User: The target is a bacterial KTSC domain-containing protein, possibly just one domain of it. The site is a largely helical surface with neighboring loops and strands, and the binder is a nanobody.

Target: MPYFDSTAIRRAEYEPSTRTLTIWFVGNGDPYDYPAVPSAVFDGLCRADSQGQFFNACIRDVYPGRRRVRPRRPGKRPHPRSPT

Starting nanobody: QVQLQESGGGLVQPGGSLRLSCAASGFTFSNYDMSWVRQAPGEGREWVSYISDDGSTTYYADSVKGRFTIARDNVKNTLYLLMDSLKSDDTAVYYCARIVKDTGSYGPEGESNVWGQGTQVTVSS

Predicted structure:
Amino acid sequence: MPYFDSTAIRRAEYEPSTRTLTIWFVGNGDPYDYPAVPSAVFDGLCRADSQGQFFNACIRDVYPGRRRVRPRRPGKRPHPRSPT
Amino acid sequence: QVQLQESGGGLVQPGGSLRLSCAASGFTFSNYDMSWVRQAPGEGREWVSYISDDGSTTYYADSVKGRFTIARDNVKNTLYLLMDSLKSDDTAVYYCARIVKDTGSYGPEGESNVWGQGTQVTVSS
């Protein structure tokens, strides 16, 4: 029974055509949009042992995140798939 | 007091190589993950590479994978970026960054990493 143990990131979505990474943090209602994010950075986030640590190292302070106030609709559930 | 000093940049021809260094002082270097980030003129920042505090884990951006190597020397308190097969698209100011240790507070608000002054890399024929 795999448990995805991320105390920092609830879900993430990536739009390749706009290179926009959207992150829902644990404890936040509104997601954050990160522009100009290469797809490899999103792939790395999904594969990392700690998504919070990867965010701090490779996303935070590199890409200018903006809080999305009042999201228009829920996106897909882009959590990493269960390893089993 | 916390200082990161990049060096080793310069002018190089396409296909050439450079080694960047980042000398760290004012903190316990071996306790911190480190990254390289670059910024070309008139463009946003681009993450380049990451190395864990003990050096056991490294990540690379696709744009540099196979050409760049990140390394650290925890005895000399120095971070390195070995750059091979340089292209004109690699022209940028390169910064080293000390990555925040806070594991319970996430979000983009507030700057939490410490940055060096940068070193210029110019790839031109």
């Amino acid at each position: 029974m795999p448990y995805f143990d991320s105390t920092a990131i609830r879900r993430a979505e990536y739009e390749p055509s706009t290179r926009t990474l959207t992150i829902w943090f644990v404890g936040n209602g509104d997601p954050y949009d990160y522009p100009a994010v290469p797809s490899a950075v999103f792939d790395g986030l999904c594969r990392a042992d700690s998504q919070g640590q990867f965010f701090n190292a490779c996303i935070r302070d590199v890409y200018p995140g903006r809080r999305r106030v009042r999201p228009r609709r829920p996106g897909k559930r882009p959590h990493p798939r269960s390893p089993t | 007091q916390v200082q990161l000093q990049e060096s080793g940049g310069g002018l190089v021809q396409p296909g050439g190589s450079l080694r960047l260094s980042c000398a760290a002082s004012g903190f316990t270097f071996s306790n911190y993950d480190m990254s390289w980030v670059r910024q070309a003129p008139g463009e946003g920042r681009e993450w380049v590479s990451y190395i864990s505090d003990d050096g056991s884990t490294t990540y690379y951006a696709d744009s540099v994978k196979g050409r760049f190597t990140i390394a650290r020397d925890n005895v000399k308190n120095t971070l390195y970026l070995l750059m091979d097969s340089l292209k004109s698209d690699d022209t940028a100011v390169y910064y080293c960054a000390r990555i925040v240790k806070d594991t319970g507070s996430y979000g983009p608000e507030g700057e939490s990493n410490v940055w060096g002054q940068g070193t210029q890399v110019t790839v031109s024929s």

How do they meet?

Reply: Every structure and binding outcome here is computed rather than measured. Numbering is sequential along each chain, with no antibody scheme. CDR1 meets target Q53 and A57, CDR2 lies against target F54 and A57, and CDR3 spans target F25, Y32, N56 and R60. The framework reaches target D61 and V62.

User: What does S35Y/Y106K do to the nanobody?

Reply: It is predicted to be deleterious, so the starting sequence remains the working design. S35 hydrogen-bonds to the target's A57 backbone, and Y106 rests against target A8, F25, G52 and N56. The variant has no reliable pose, but lysine may suit that partly nonpolar patch poorly.

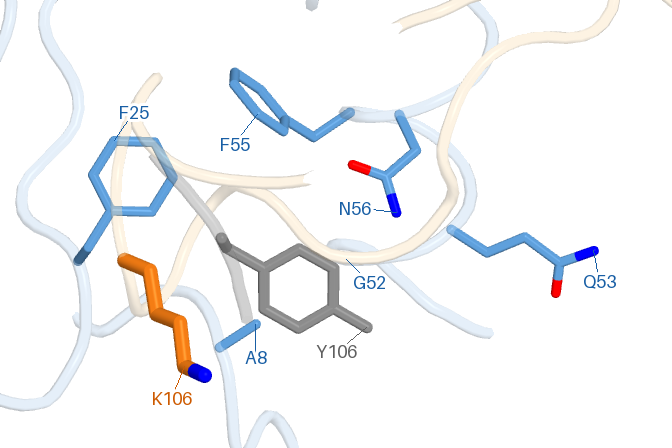
Y106K is overlaid on the earlier pose near target A8, F25 and N56, with the old side chain gray, the new one orange and target residues blue. These views use one predicted model apiece and draw its polar contacts as dashes; a bond that most other predictions lack is treated as absent in the text.

User: What about D33Y/S35L?

Reply: Computed binding goes up, and this becomes the working design. Hydrogen bonds to target Q53 and A57 give way to packing by Y33 and L35, respectively, while some contacts with target F54 and V62 disappear. Covering this helix with larger, less polar side chains may help, though neither substitution is tested alone.

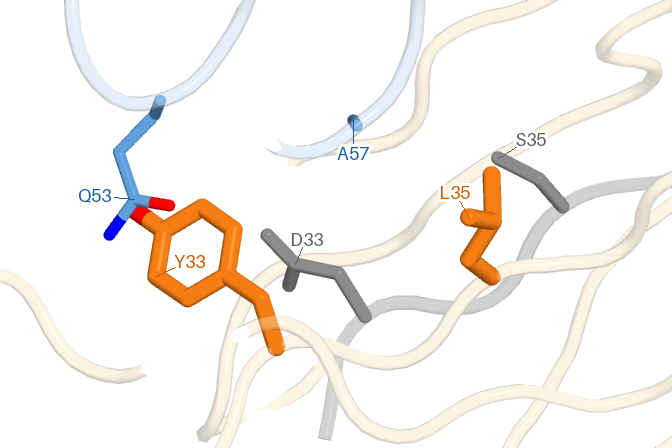
D33Y/S35L is shown with target Q53 and A57.

User: And Y50Q/N113Q?

Reply: This is expected to hurt badly. Y50 lies across target F54, A57 and C58, while N113 hydrogen-bonds to target N56 and D61. The variant cannot be placed confidently. Losing the ring may cost packing, and the longer amide at 113 may overshoot its partners.

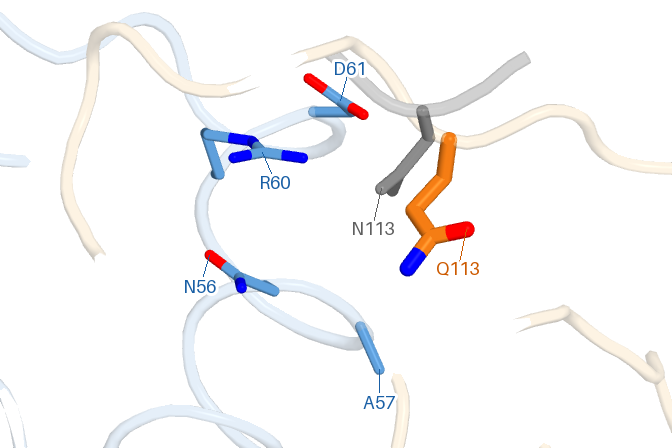
N113Q is shown with target N56, A57, R60 and D61.

User: How does L35V/E109R fare?

Reply: Computed binding goes down sharply. L35 touches target A57, and E109 hydrogen-bonds to target Y32. No dependable pose emerges, but valine has less reach, and arginine replaces a hydrogen-bond acceptor with a longer, positive donor. Either could be responsible.

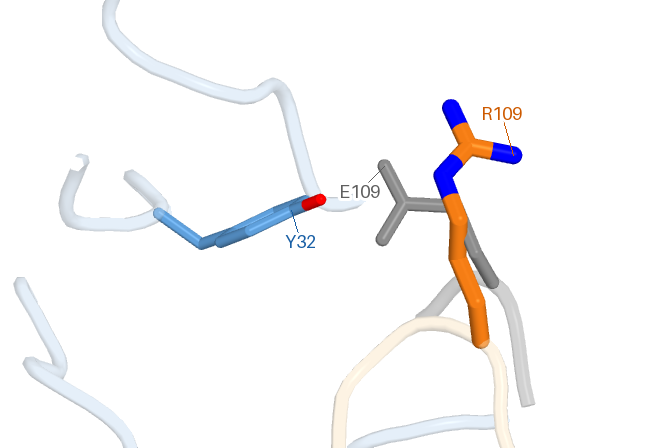
E109R is shown beside target Y32.

User: What happens with Y33D/G107D?

Reply: It is predicted to destabilize the complex greatly. Y33 covers target Q53, and G107 grazes target F25, F55 and R60. The new arrangement is uncertain. Plausible costs are the missing ring and the stripping of water from the added carboxylates.

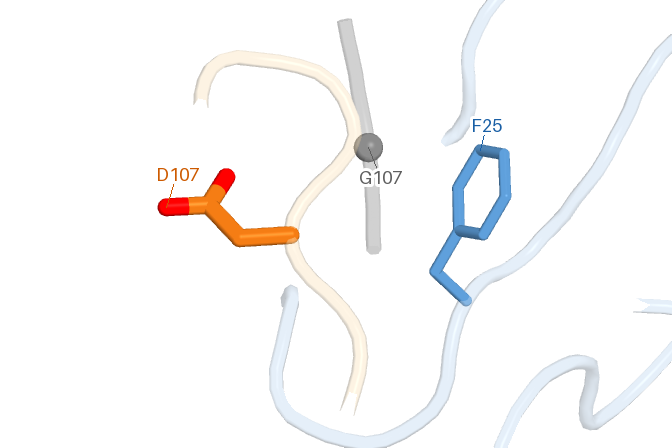
G107D is shown near target F25.

User: And T57K/G107Y?

Reply: The pair is predicted to be beneficial and joins the working design. T57 has no consistent partner, whereas K57 forms a salt bridge with target D49, against which binder Y59 now packs. Y107 hydrogen-bonds through its backbone to target R60. Charge pairing and a steadier CDR3 could both contribute.

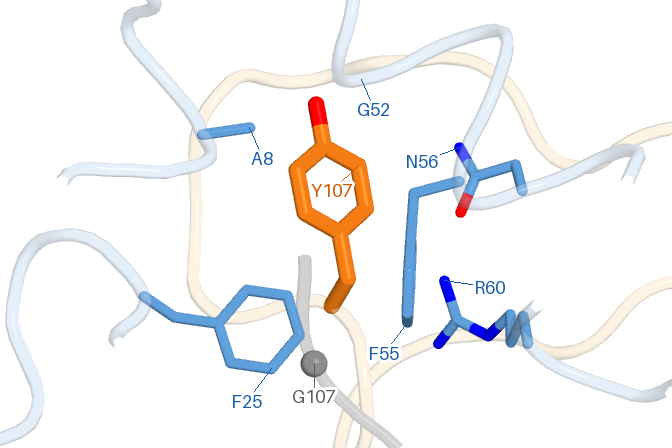
G107Y is shown with target F25, F55, N56 and R60.

User: What does K101R/Y106I do?

Reply: Computed binding goes down. Position 101 only brushes target N56 either way. Y106 contacts target F25 and hydrogen-bonds to target N28, while I106 sits against target A8, G52 and F55. Binder Y59 also loses its packing on target D49. The lost contacts may matter, but neither substitution can be singled out.

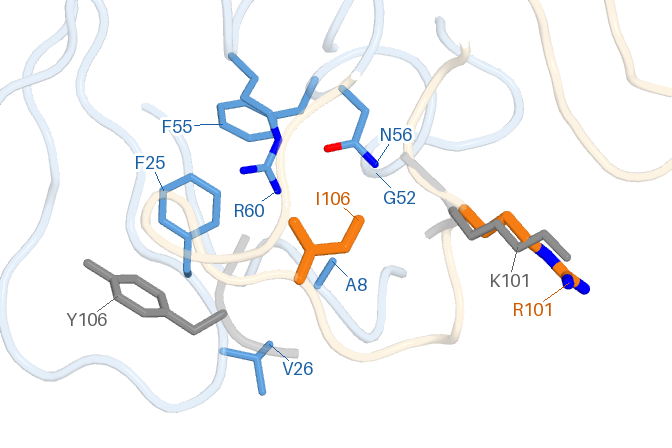
K101R/Y106I is shown with target A8, F25, G52, F55 and N56.

User: How about Y59L/E111D?

Reply: This variant is predicted to be strongly deleterious. Y59 hydrogen-bonds to target D49, but leucine has no hydroxyl and meets target R47 and A48 instead. Binder Y50 leaves target A57 and C58, suggesting a shifted interface. Position 111 keeps its backbone bond to target R60.

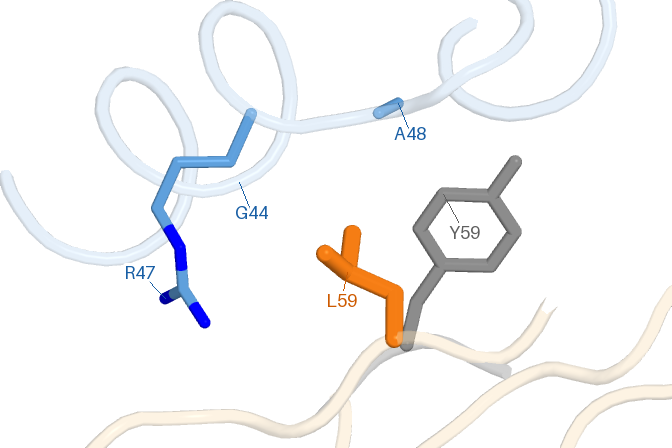
Y59L is shown near target G44, R47 and A48, with the old binder overlaid on the new pose.

User: And V100K/Y107D?

Reply: It is expected to hurt. V100 nestles against target N56 and R60, whereas K100 brings a positive charge close to that arginine. Both positions keep their backbone hydrogen bonds and others form nearby, so repulsion or lost packing may outweigh those gains.

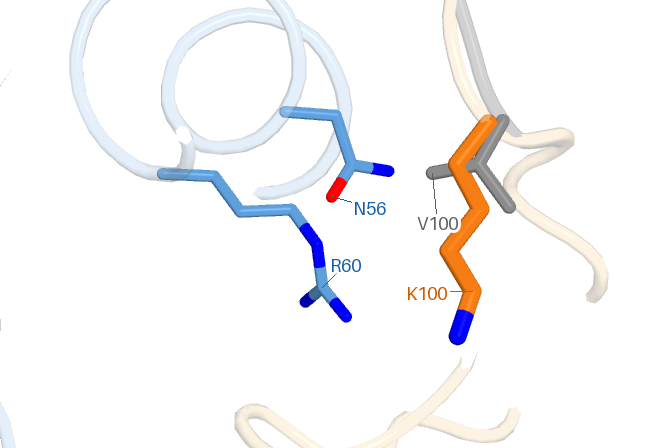
V100K is shown with target N56 and R60.

User: What about Y50I/V100L?

Reply: Computed binding falls steeply. Y50 covers target F54, A57 and C58, and V100 fits against target N56 and R60. Without a trustworthy pose the cause is unclear, though isoleucine lacks the flat ring and leucine may crowd valine's space.

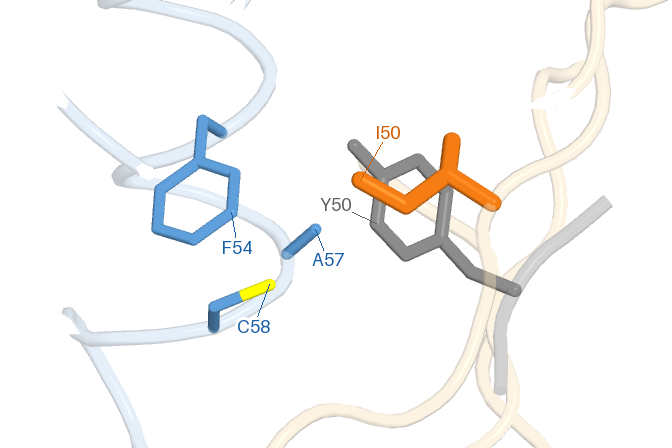
Y50I is shown with target F54, A57 and C58.

User: How does G104T/Y106I fare?

Reply: It is predicted to stabilize the complex and becomes the working design. T104 rests on target T7, which glycine hardly reaches. I106 gives up tyrosine's bond to target N28 and settles among target A8, F25, G52 and F55, a patch suited to an aliphatic side chain. Binder D102 gains a backbone bond to target N56, and binder T103 meets target G52 and Q53. Since Y106I is expected to hurt alongside K101R, the gain appears to depend on the accompanying substitution.

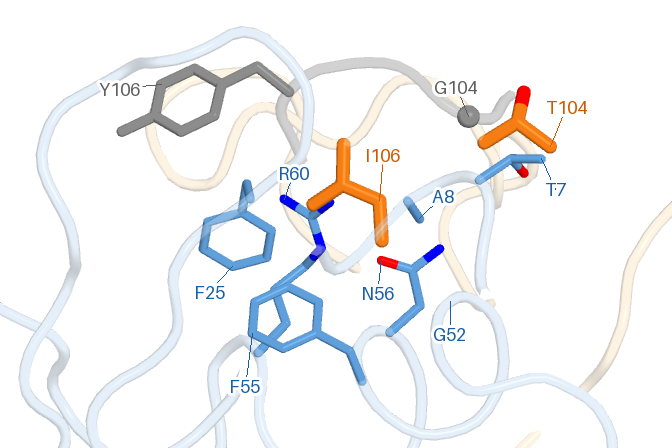
G104T/Y106I is shown with target T7, A8, F25, G52 and F55.

User: And T104L/P108V?

Reply: A large drop in binding is predicted. L104 loses hold of target T7. P108 lies against target F25, Y32 and F55, whereas V108 instead makes a backbone bond to target R60. The recent contacts of binder D102 and T103 vanish too, perhaps because proline's rigidity helps shape the loop.

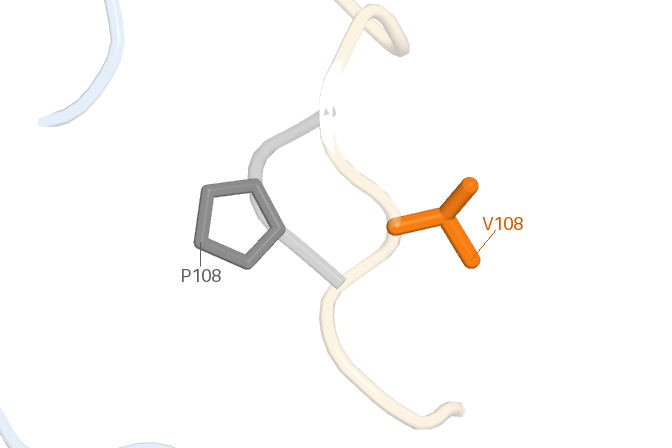
P108V is shown with the old binder overlaid on the new pose and no target residue near enough to draw.

User: What does I99V/N113S do?

Reply: It is expected to hurt greatly. V99 still touches target N56 and A57, and S113 bonds to target D61, but the shorter serine loses the bond to the target's N56 backbone. Binder V100 and D102 also lose contacts with that asparagine, suggesting that the network around it loosens.

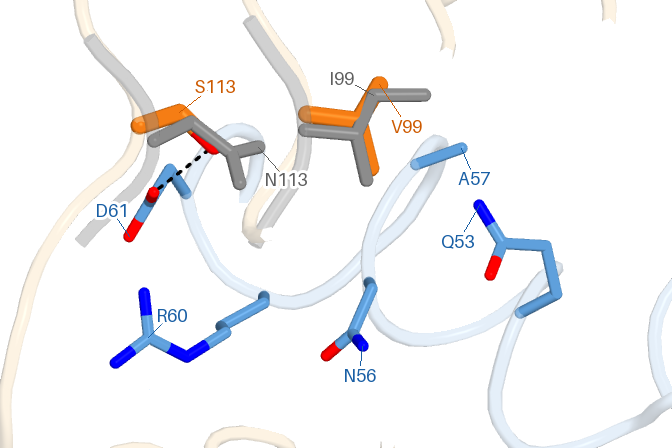
I99V/N113S is shown with target N56, A57 and D61.

User: How about T103F/E111Y?

Reply: Computed binding goes far down. F103 leaves target G52 and Q53 for target F4, while position 111 keeps its backbone bond to target R60. Binder D102, T104 and I106 all lose contacts, so the bulky ring may displace the loop.

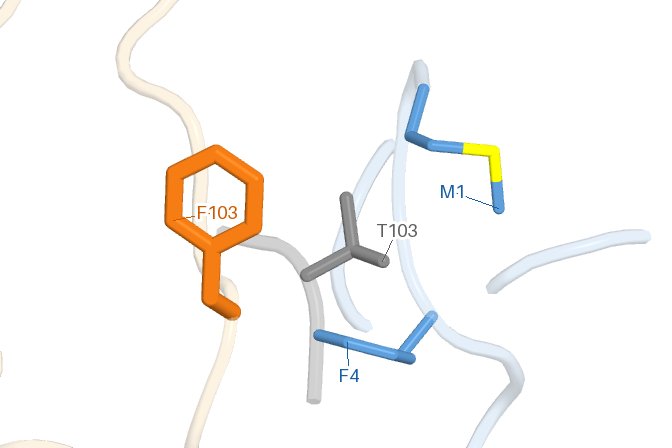
T103F is shown near target M1 and F4, with the old binder overlaid on the new pose.

User: And Y33D/I106K?

Reply: This pair is predicted to be highly deleterious. Y33 covers target Q53, and I106 occupies the nonpolar patch around target F25 and F55. The variant has no convincing pose. Placing charges on these packing surfaces is probably costly, consistent with the earlier variants introducing D33 or K106.

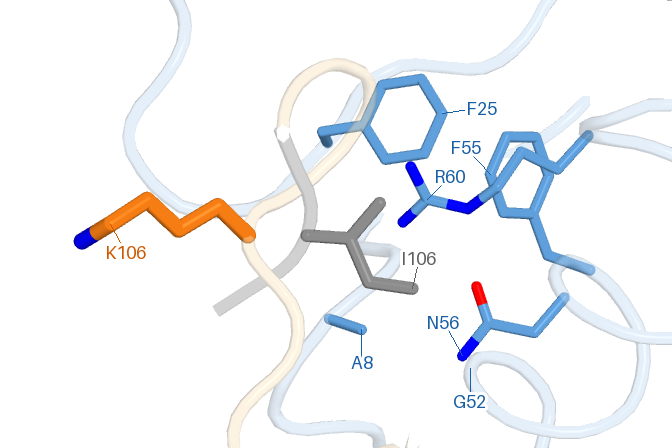
I106K is shown with target A8, F25, G52 and F55.

User: What happens with D102P/T104N?

Reply: It is predicted to destabilize the complex, so the working design stays. Proline, which has no backbone NH, touches target G52 but loses D102's backbone bond to target N56. N104 has no lasting contact with target T7, and binder T103 leaves target G52 and Q53. A change in loop shape could explain these losses.

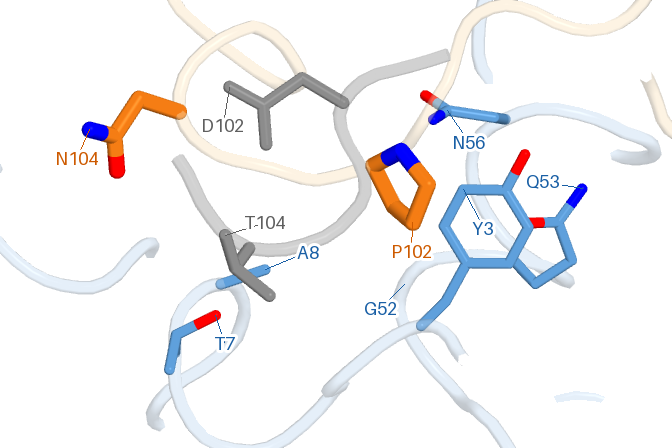
D102P/T104N is shown with target T7, G52, Q53 and N56.

User: Which design comes out best overall?

Reply: The one carrying D33Y/S35L/T57K/G104T/Y106I/G107Y. Its predicted binding is far better than the starting nanobody's, and its interface is modelled with confidence.

Final nanobody: QVQLQESGGGLVQPGGSLRLSCAASGFTFSNYYMLWVRQAPGEGREWVSYISDDGSKTYYADSVKGRFTIARDNVKNTLYLLMDSLKSDDTAVYYCARIVKDTTSIYPEGESNVWGQGTQVTVSS

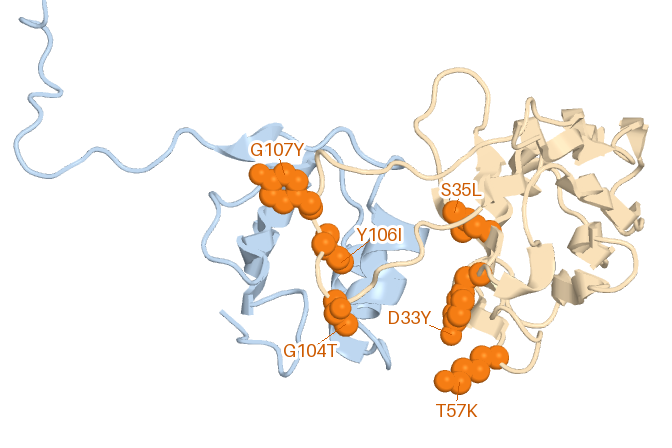
The final complex shows the target in pale blue and the binder in pale orange, with side chains that differ from the start as orange spheres.

User: What does this target want from a binder?

Reply: The predictions favor aromatic and aliphatic cover for the target helix from Q53 to C58, supplied by binder Y33, L35, W47, Y50, I99 and V100. They also favor compact nonpolar residues, binder I106 and P108, against target F25 and F55, and small threonines at binder positions 103 and 104.

Around that core, they favor hydrogen bonds from binder Y59 to target D49, from binder N113 to target N56 and D61, and from the CDR3 backbone to target N56 and R60. Acidic binder E109 pairs with target Y32 and R67. Binder K57 and Y107 are retained, though their earlier contacts are not evident in the final interface.

Because the substitutions come in pairs, individual rules are tentative. The predictions argue against aspartate at binder position 33, positive charge at 100, 106 or 109, removing the rings at 50 and 59, resizing N113, and disturbing CDR3 with bulk at 103 or 104, a proline at 102 or the loss of P108.